A leucine on one strand of our target offers a binder a greasy patch in a neighbourhood rich in acidic loops. The target is a DUF3168 domain-containing protein from an unclassified Bradyrhizobium, or possibly one domain of it.

Here is its sequence: MLTDPTSAIWDAVKARLLSDPDIASVFADRVYDKIQNTPTFPYISLGAVQVLPELGEGIDAAEVFLTLNSWTRFTGSDALRSGGKYLIAALHDEELQIEGGAVLSILLESSRTIPDPDGVTKHGVYTFQILTDANVL

And here is our starting minibinder, 88 residues long: MTNEEALARARRIIRRLLRAFRKAARSGDPRAGARLALLRRYLLRYLDARARVVREPDVAEESKRRGRAFIREARRAIDEGERIFAAR

That leucine is the target's Leu104, and the binder meets the surface around it with two helices. Every structure and outcome here is computed, with a score for the predicted interface standing in for an experiment. Each design mutates the current lead, initially the starting binder.

We begin with R9Q, on the first helix. The binder's Arg9 forms a salt bridge with target Glu63, hydrogen-bonds to the backbone of Pro53 and rests against Leu55. The modelled interface deteriorates. Glutamine keeps only the Leu55 contact, probably lacking the charge and reach for the rest.

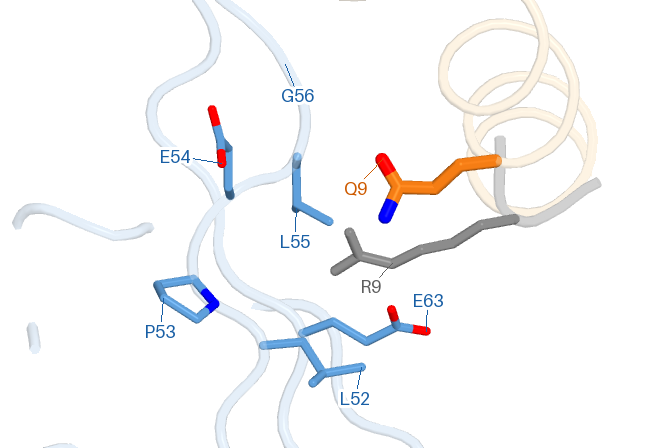
R9Q, with the old side chain gray, the new one orange, and target residues including Pro53, Leu55 and Glu63 blue. These views use one predicted model apiece and draw its polar contacts as dashes; some don't hold up in repeat predictions, and the text doesn't count them.

On the second helix, R31K replaces an arginine that grazes target Glu95 and Gln97. The score is essentially unchanged. Lysine finds no lasting partner, so those light contacts seem dispensable.

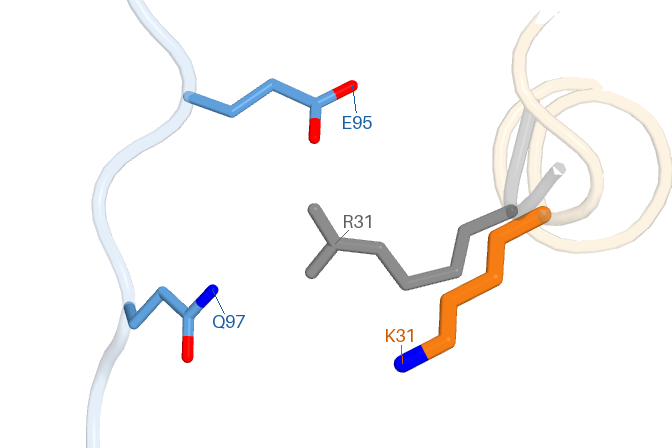
R31K beside target Glu95 and Gln97.

L17Q changes a first-helix leucine that packs against target Leu104 and Leu131. This design is far inferior by the score. The model cannot place it with confidence, plausibly because a polar amide suits two leucines poorly.

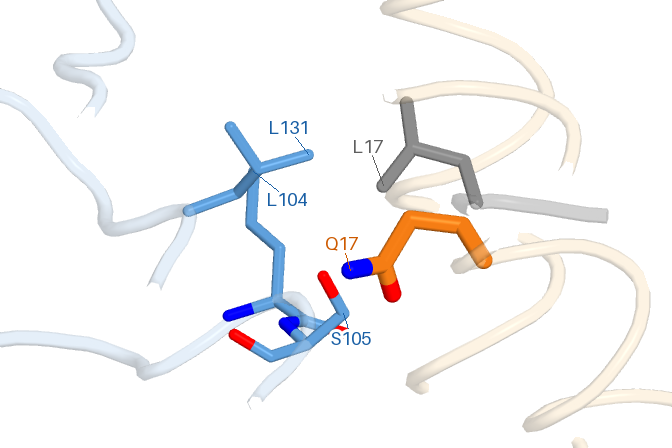
R31's neighbour-facing view aside, this is L17Q, overlaid on the lead's pose, with target Leu104 and Leu131.

R31Q returns to the arginine near target Glu95 and Gln97. The modelled interface deteriorates sharply, and no reliable pose emerges. Since lysine is tolerated, positive charge near Glu95 may matter, though such faint contacts hardly explain so large an effect.

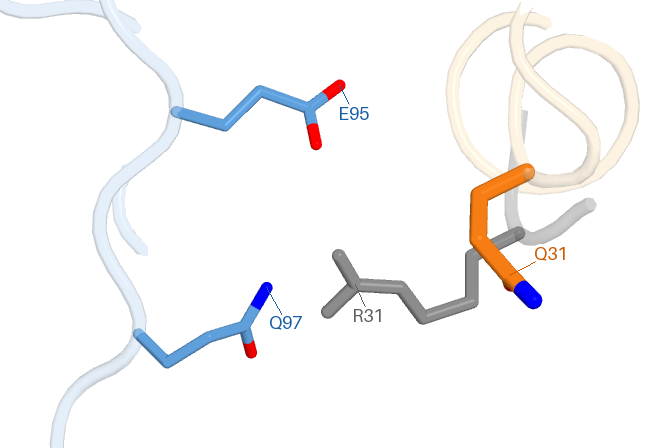
R31Q with target Glu95 and Gln97.

Now take R35I, on the second helix. The binder's Arg35 lies against target Glu95 and hydrogen-bonds to the backbone of Val103 and Leu104. By the score, the mutant is much inferior. Its placement is uncertain, but isoleucine has no side-chain donor to make those bonds.

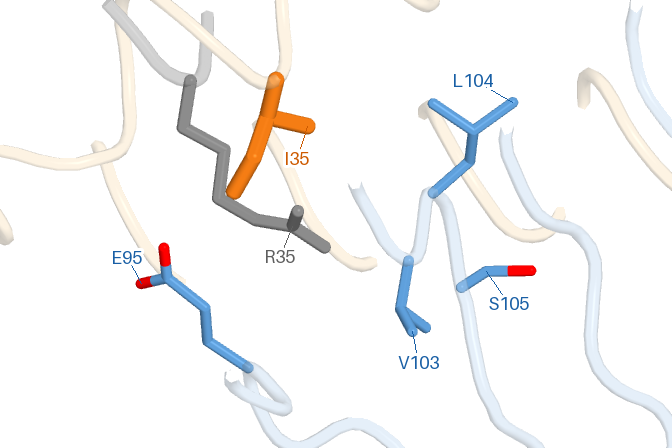
R35I, overlaid on the lead's pose, with target Glu95, Val103 and Leu104.

A20N enlarges a first-helix alanine that just reaches target Leu104 and Ser105. We see a large deterioration, with no dependable docking. Perhaps there is too little room for asparagine against this strand.

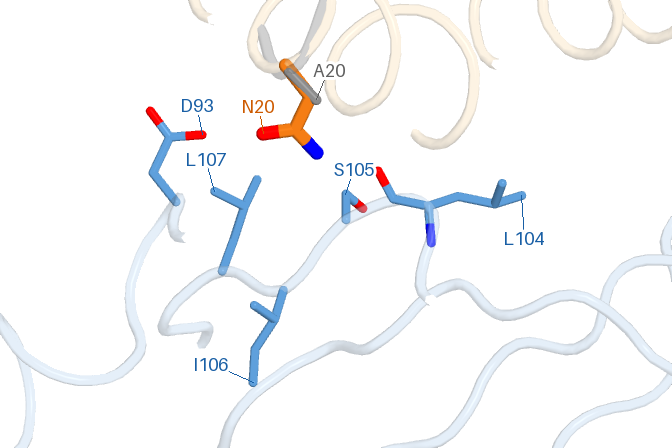
A20N, overlaid on the lead's pose, near target Leu104 and Ser105.

With L17F, an aromatic ring replaces the leucine facing target Leu104 and Leu131. The design is inferior by the score. Phenylalanine still meets both partners, which suggests that shape matters here as well as hydrophobicity.

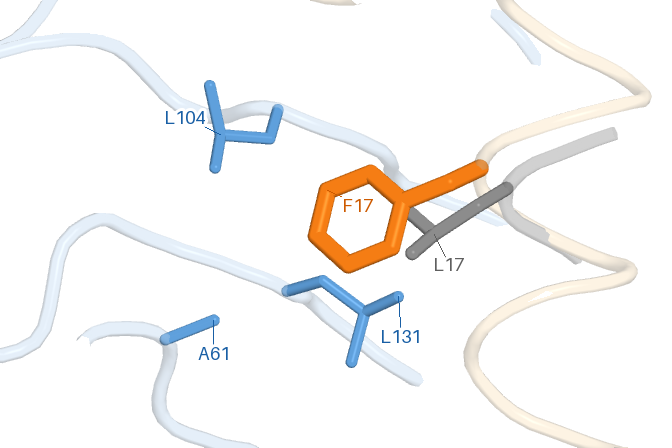
L17F among target Ala61, Leu104 and Leu131.

L38H alters a second-helix leucine that leans on target Leu104. The modelled interface holds about level. Histidine settles against Ala102 instead, apparently an even trade, and the current lead stays.

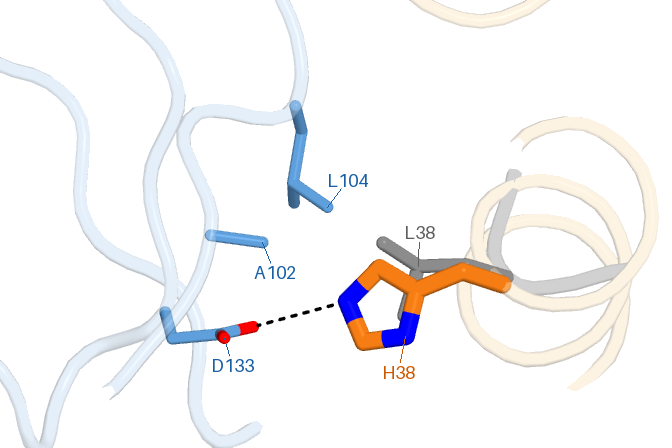
L38H with target Ala102, Leu104 and Asp133.

R35P again replaces the arginine that bonds to the backbone of target Val103 and Leu104. The modelled interface deteriorates badly, leaving the pose unresolved. Like isoleucine, proline cannot donate those hydrogen bonds, and it may also distort the helix.

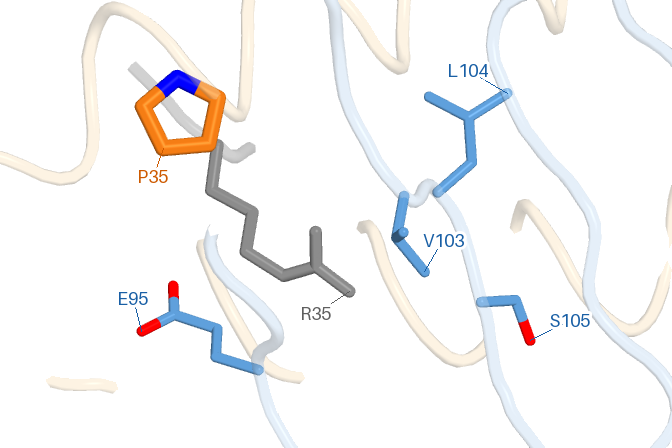
R35P near target Glu95, Val103 and Leu104.

Back on the first helix, K23M changes a lysine that lies against target Asp93 and hydrogen-bonds to its backbone. The score marks this design as far inferior, and the prediction offers no trustworthy arrangement. Methionine is similarly long, so the missing charged amine is the likely cause.

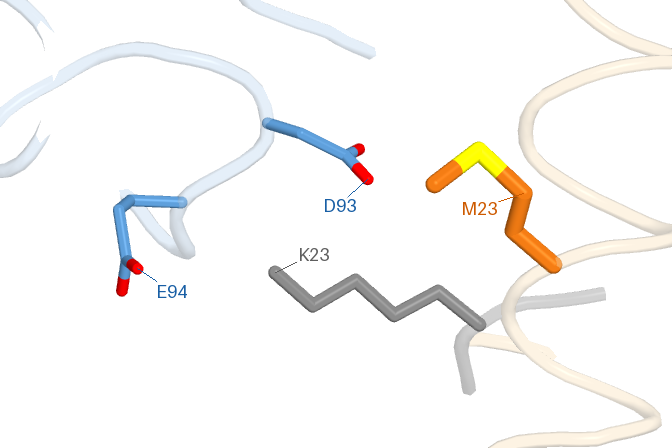
K23M beside target Asp93 and Glu94.

L38F puts phenylalanine in place of the leucine resting on target Leu104. Here the modelled interface deteriorates greatly, and the binder's position becomes doubtful. A ring larger than histidine's may be hard to accommodate.

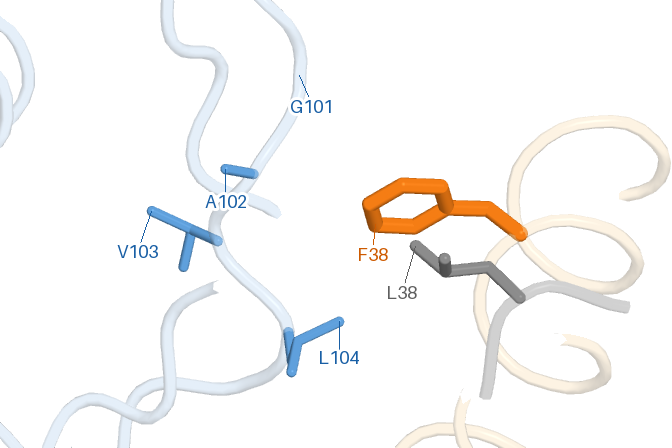
L38F with the target stretch from Gly101 to Leu104.

R45P replaces a second-helix arginine that forms a salt bridge with target Asp60. The result is much inferior by the score, without a convincing pose. Proline both removes the charge and is apt to disrupt the helix, and we cannot separate those effects.

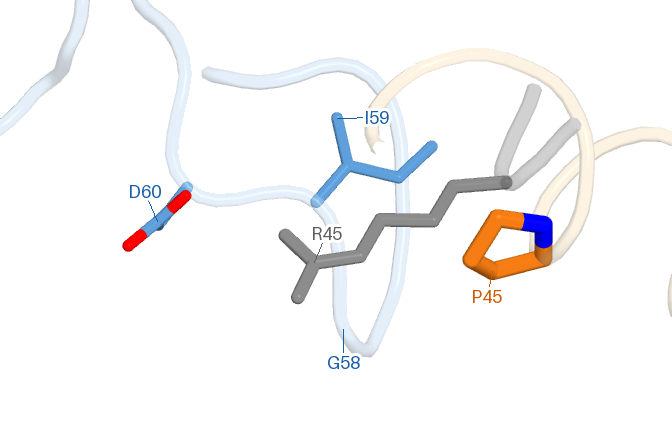
R45P, overlaid on the lead's pose, with target Gly58, Ile59 and Asp60.

A20S adds a hydroxyl to the alanine skimming target Leu104 and Ser105. The score hardly moves. Serine keeps those light touches and also brushes Asp93. Set beside asparagine, this suggests the position needs something small but can accept polarity.

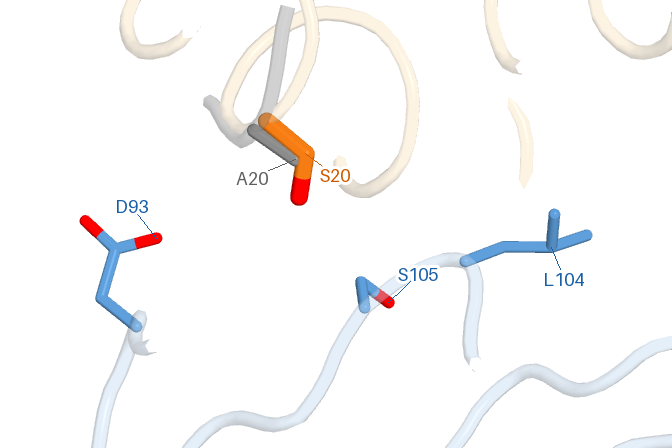
A20S with target Asp93, Leu104 and Ser105.

R19T shortens a first-helix arginine that pairs with the charge of target Asp93 and lies along Leu107. The modelled interface deteriorates. Threonine makes no persistent contact, presumably being too short to reach either residue.

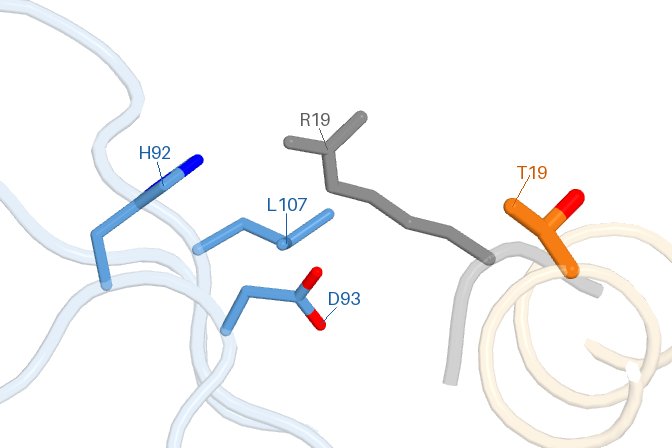
R19T near target His92, Asp93 and Leu107.

L38W brings tryptophan to the leucine position over target Leu104. This design is inferior by the score. The ring lies on Gly101 and Ala102 instead, while binder Ile13 loses its contact with target Glu63 and binder Arg45 its salt bridge with target Asp60. Bulk may shift the whole binder, though size alone cannot explain why tryptophan fares less badly than phenylalanine.

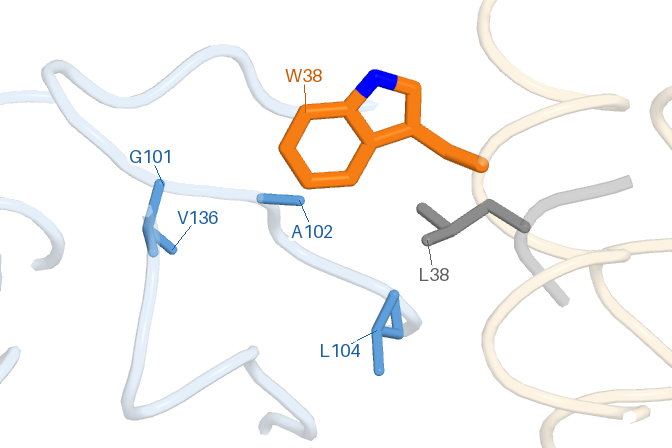
L38W with target Gly101, Ala102, Leu104 and Val136.

L17D introduces an acid where leucine meets target Leu104 and Leu131. The modelled interface deteriorates steeply, and the model settles on no credible complex. Burying a charge against leucines is costly, so this fits the hydrophobic preference suggested by glutamine.

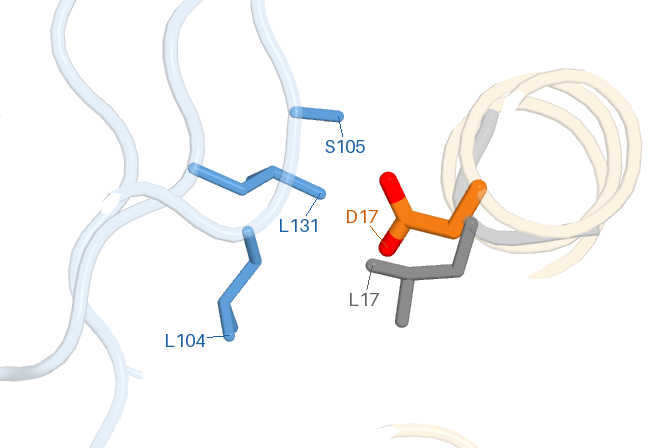
L17D, overlaid on the lead's pose, with target Leu104 and Leu131.

Y46A trims a second-helix tyrosine that packs against target Leu55 and Ile59. The modelled interface improves greatly, and this design becomes the current lead. Alanine only grazes Ile59, but binder Tyr42 now packs on that residue, and binder Arg9 gains a hydrogen bond to the backbone of target Glu54. The ring may have been keeping this loop from settling against the binder.

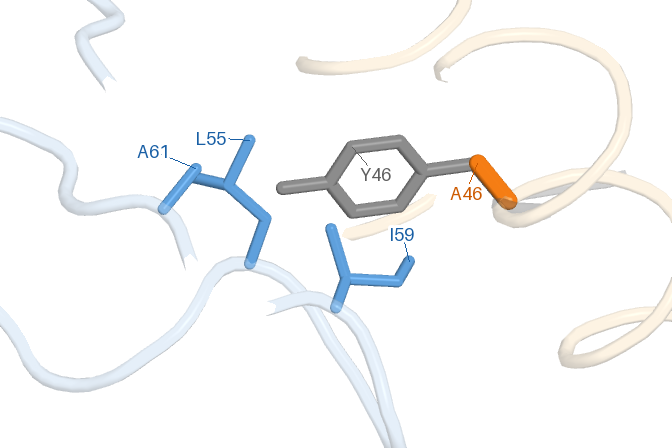
Y46A with target Leu55, Ile59 and Ala61.

With Y46A carried forward, L39M changes another second-helix leucine that contacts target Leu104. By the score it is far inferior to the current lead, and its docking is uncertain. Leucine's branched shape may fit better than flexible methionine, but the contacts do not account for a loss this large.

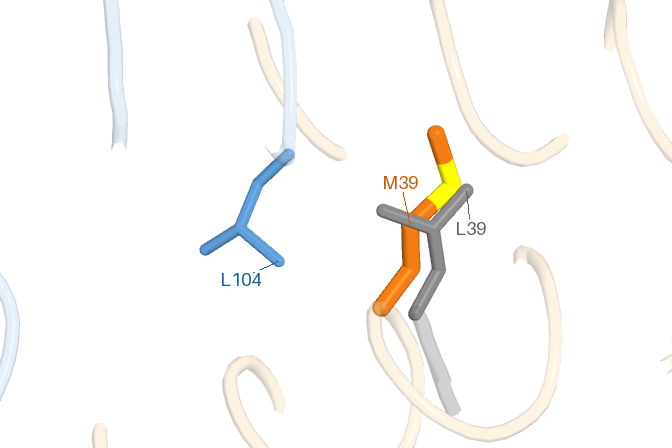
L39M beside target Leu104.

R16A, also made with Y46A in place, cuts back a first-helix arginine that forms a salt bridge with target Glu109, hydrogen-bonds to Gln129, and packs on both Gln129 and Leu107. The modelled interface improves, giving us a new lead. Alanine sits lightly against Ser105, Leu107, Gln129 and Leu131. The contacts alone do not explain the gain, though a small side chain may let the helix sit more comfortably on the strands.

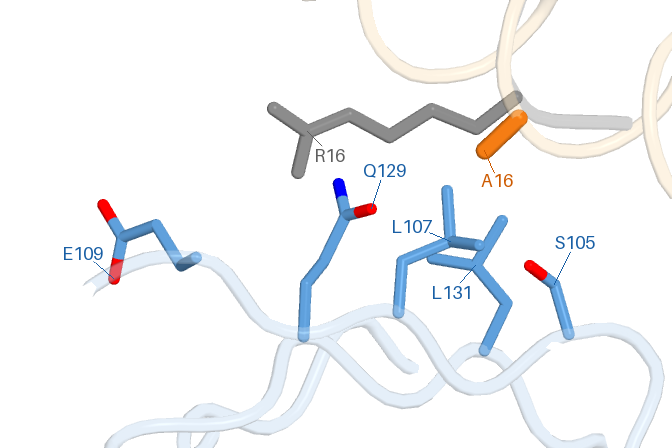
R16A with target Ser105, Leu107, Glu109, Gln129 and Leu131.

The best design overall therefore carries Y46A and R16A. It is far superior to the start by the score, and its interface is predicted with confidence.

Its sequence is: MTNEEALARARRIIRALLRAFRKAARSGDPRAGARLALLRRYLLRALDARARVVREPDVAEESKRRGRAFIREARRAIDEGERIFAAR

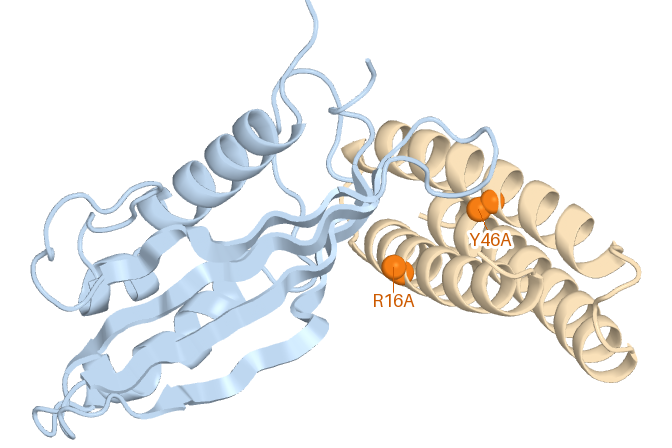
The whole final complex, with the target pale blue, the binder pale orange, and the side chains changed by Y46A and R16A as orange spheres.

So what does this target want? At the centre, the predictions favor a closely fitted hydrophobic surface: binder Leu17, Leu38, Leu39 and Tyr42 around target Leu104, with binder Ile13 and Leu17 on target Leu131. Leucine does best of the residues tried at 17 and 39, while 38 also accepts histidine. Tyr42 additionally hydrogen-bonds to target Asp133 in the final model, although neither it nor Ile13 is probed by a mutation.

Around that centre, the predictions favor long, positively charged side chains. Binder Arg9 pairs with target Glu63, joined in the final model by the untested Arg12. Binder Arg19 and Lys23 engage target Asp93, and binder Arg35 holds the backbone of target Val103 and Leu104. Position 31 takes arginine or lysine. Binder Arg45 ends up against target Gly58 and Ile59, having given up its salt bridge.

Elsewhere the models prefer small residues: alanine at binder positions 16 and 46, and alanine or serine at 20. They disfavor polar or aromatic replacements at 17, phenylalanine or tryptophan at 38, proline at 35 or 45, and neutral replacements at 9, 19, 23, 31 and 35. And as Tyr46 and Arg16 show, a side chain can be well connected to this target and still be one the predicted interface does better without.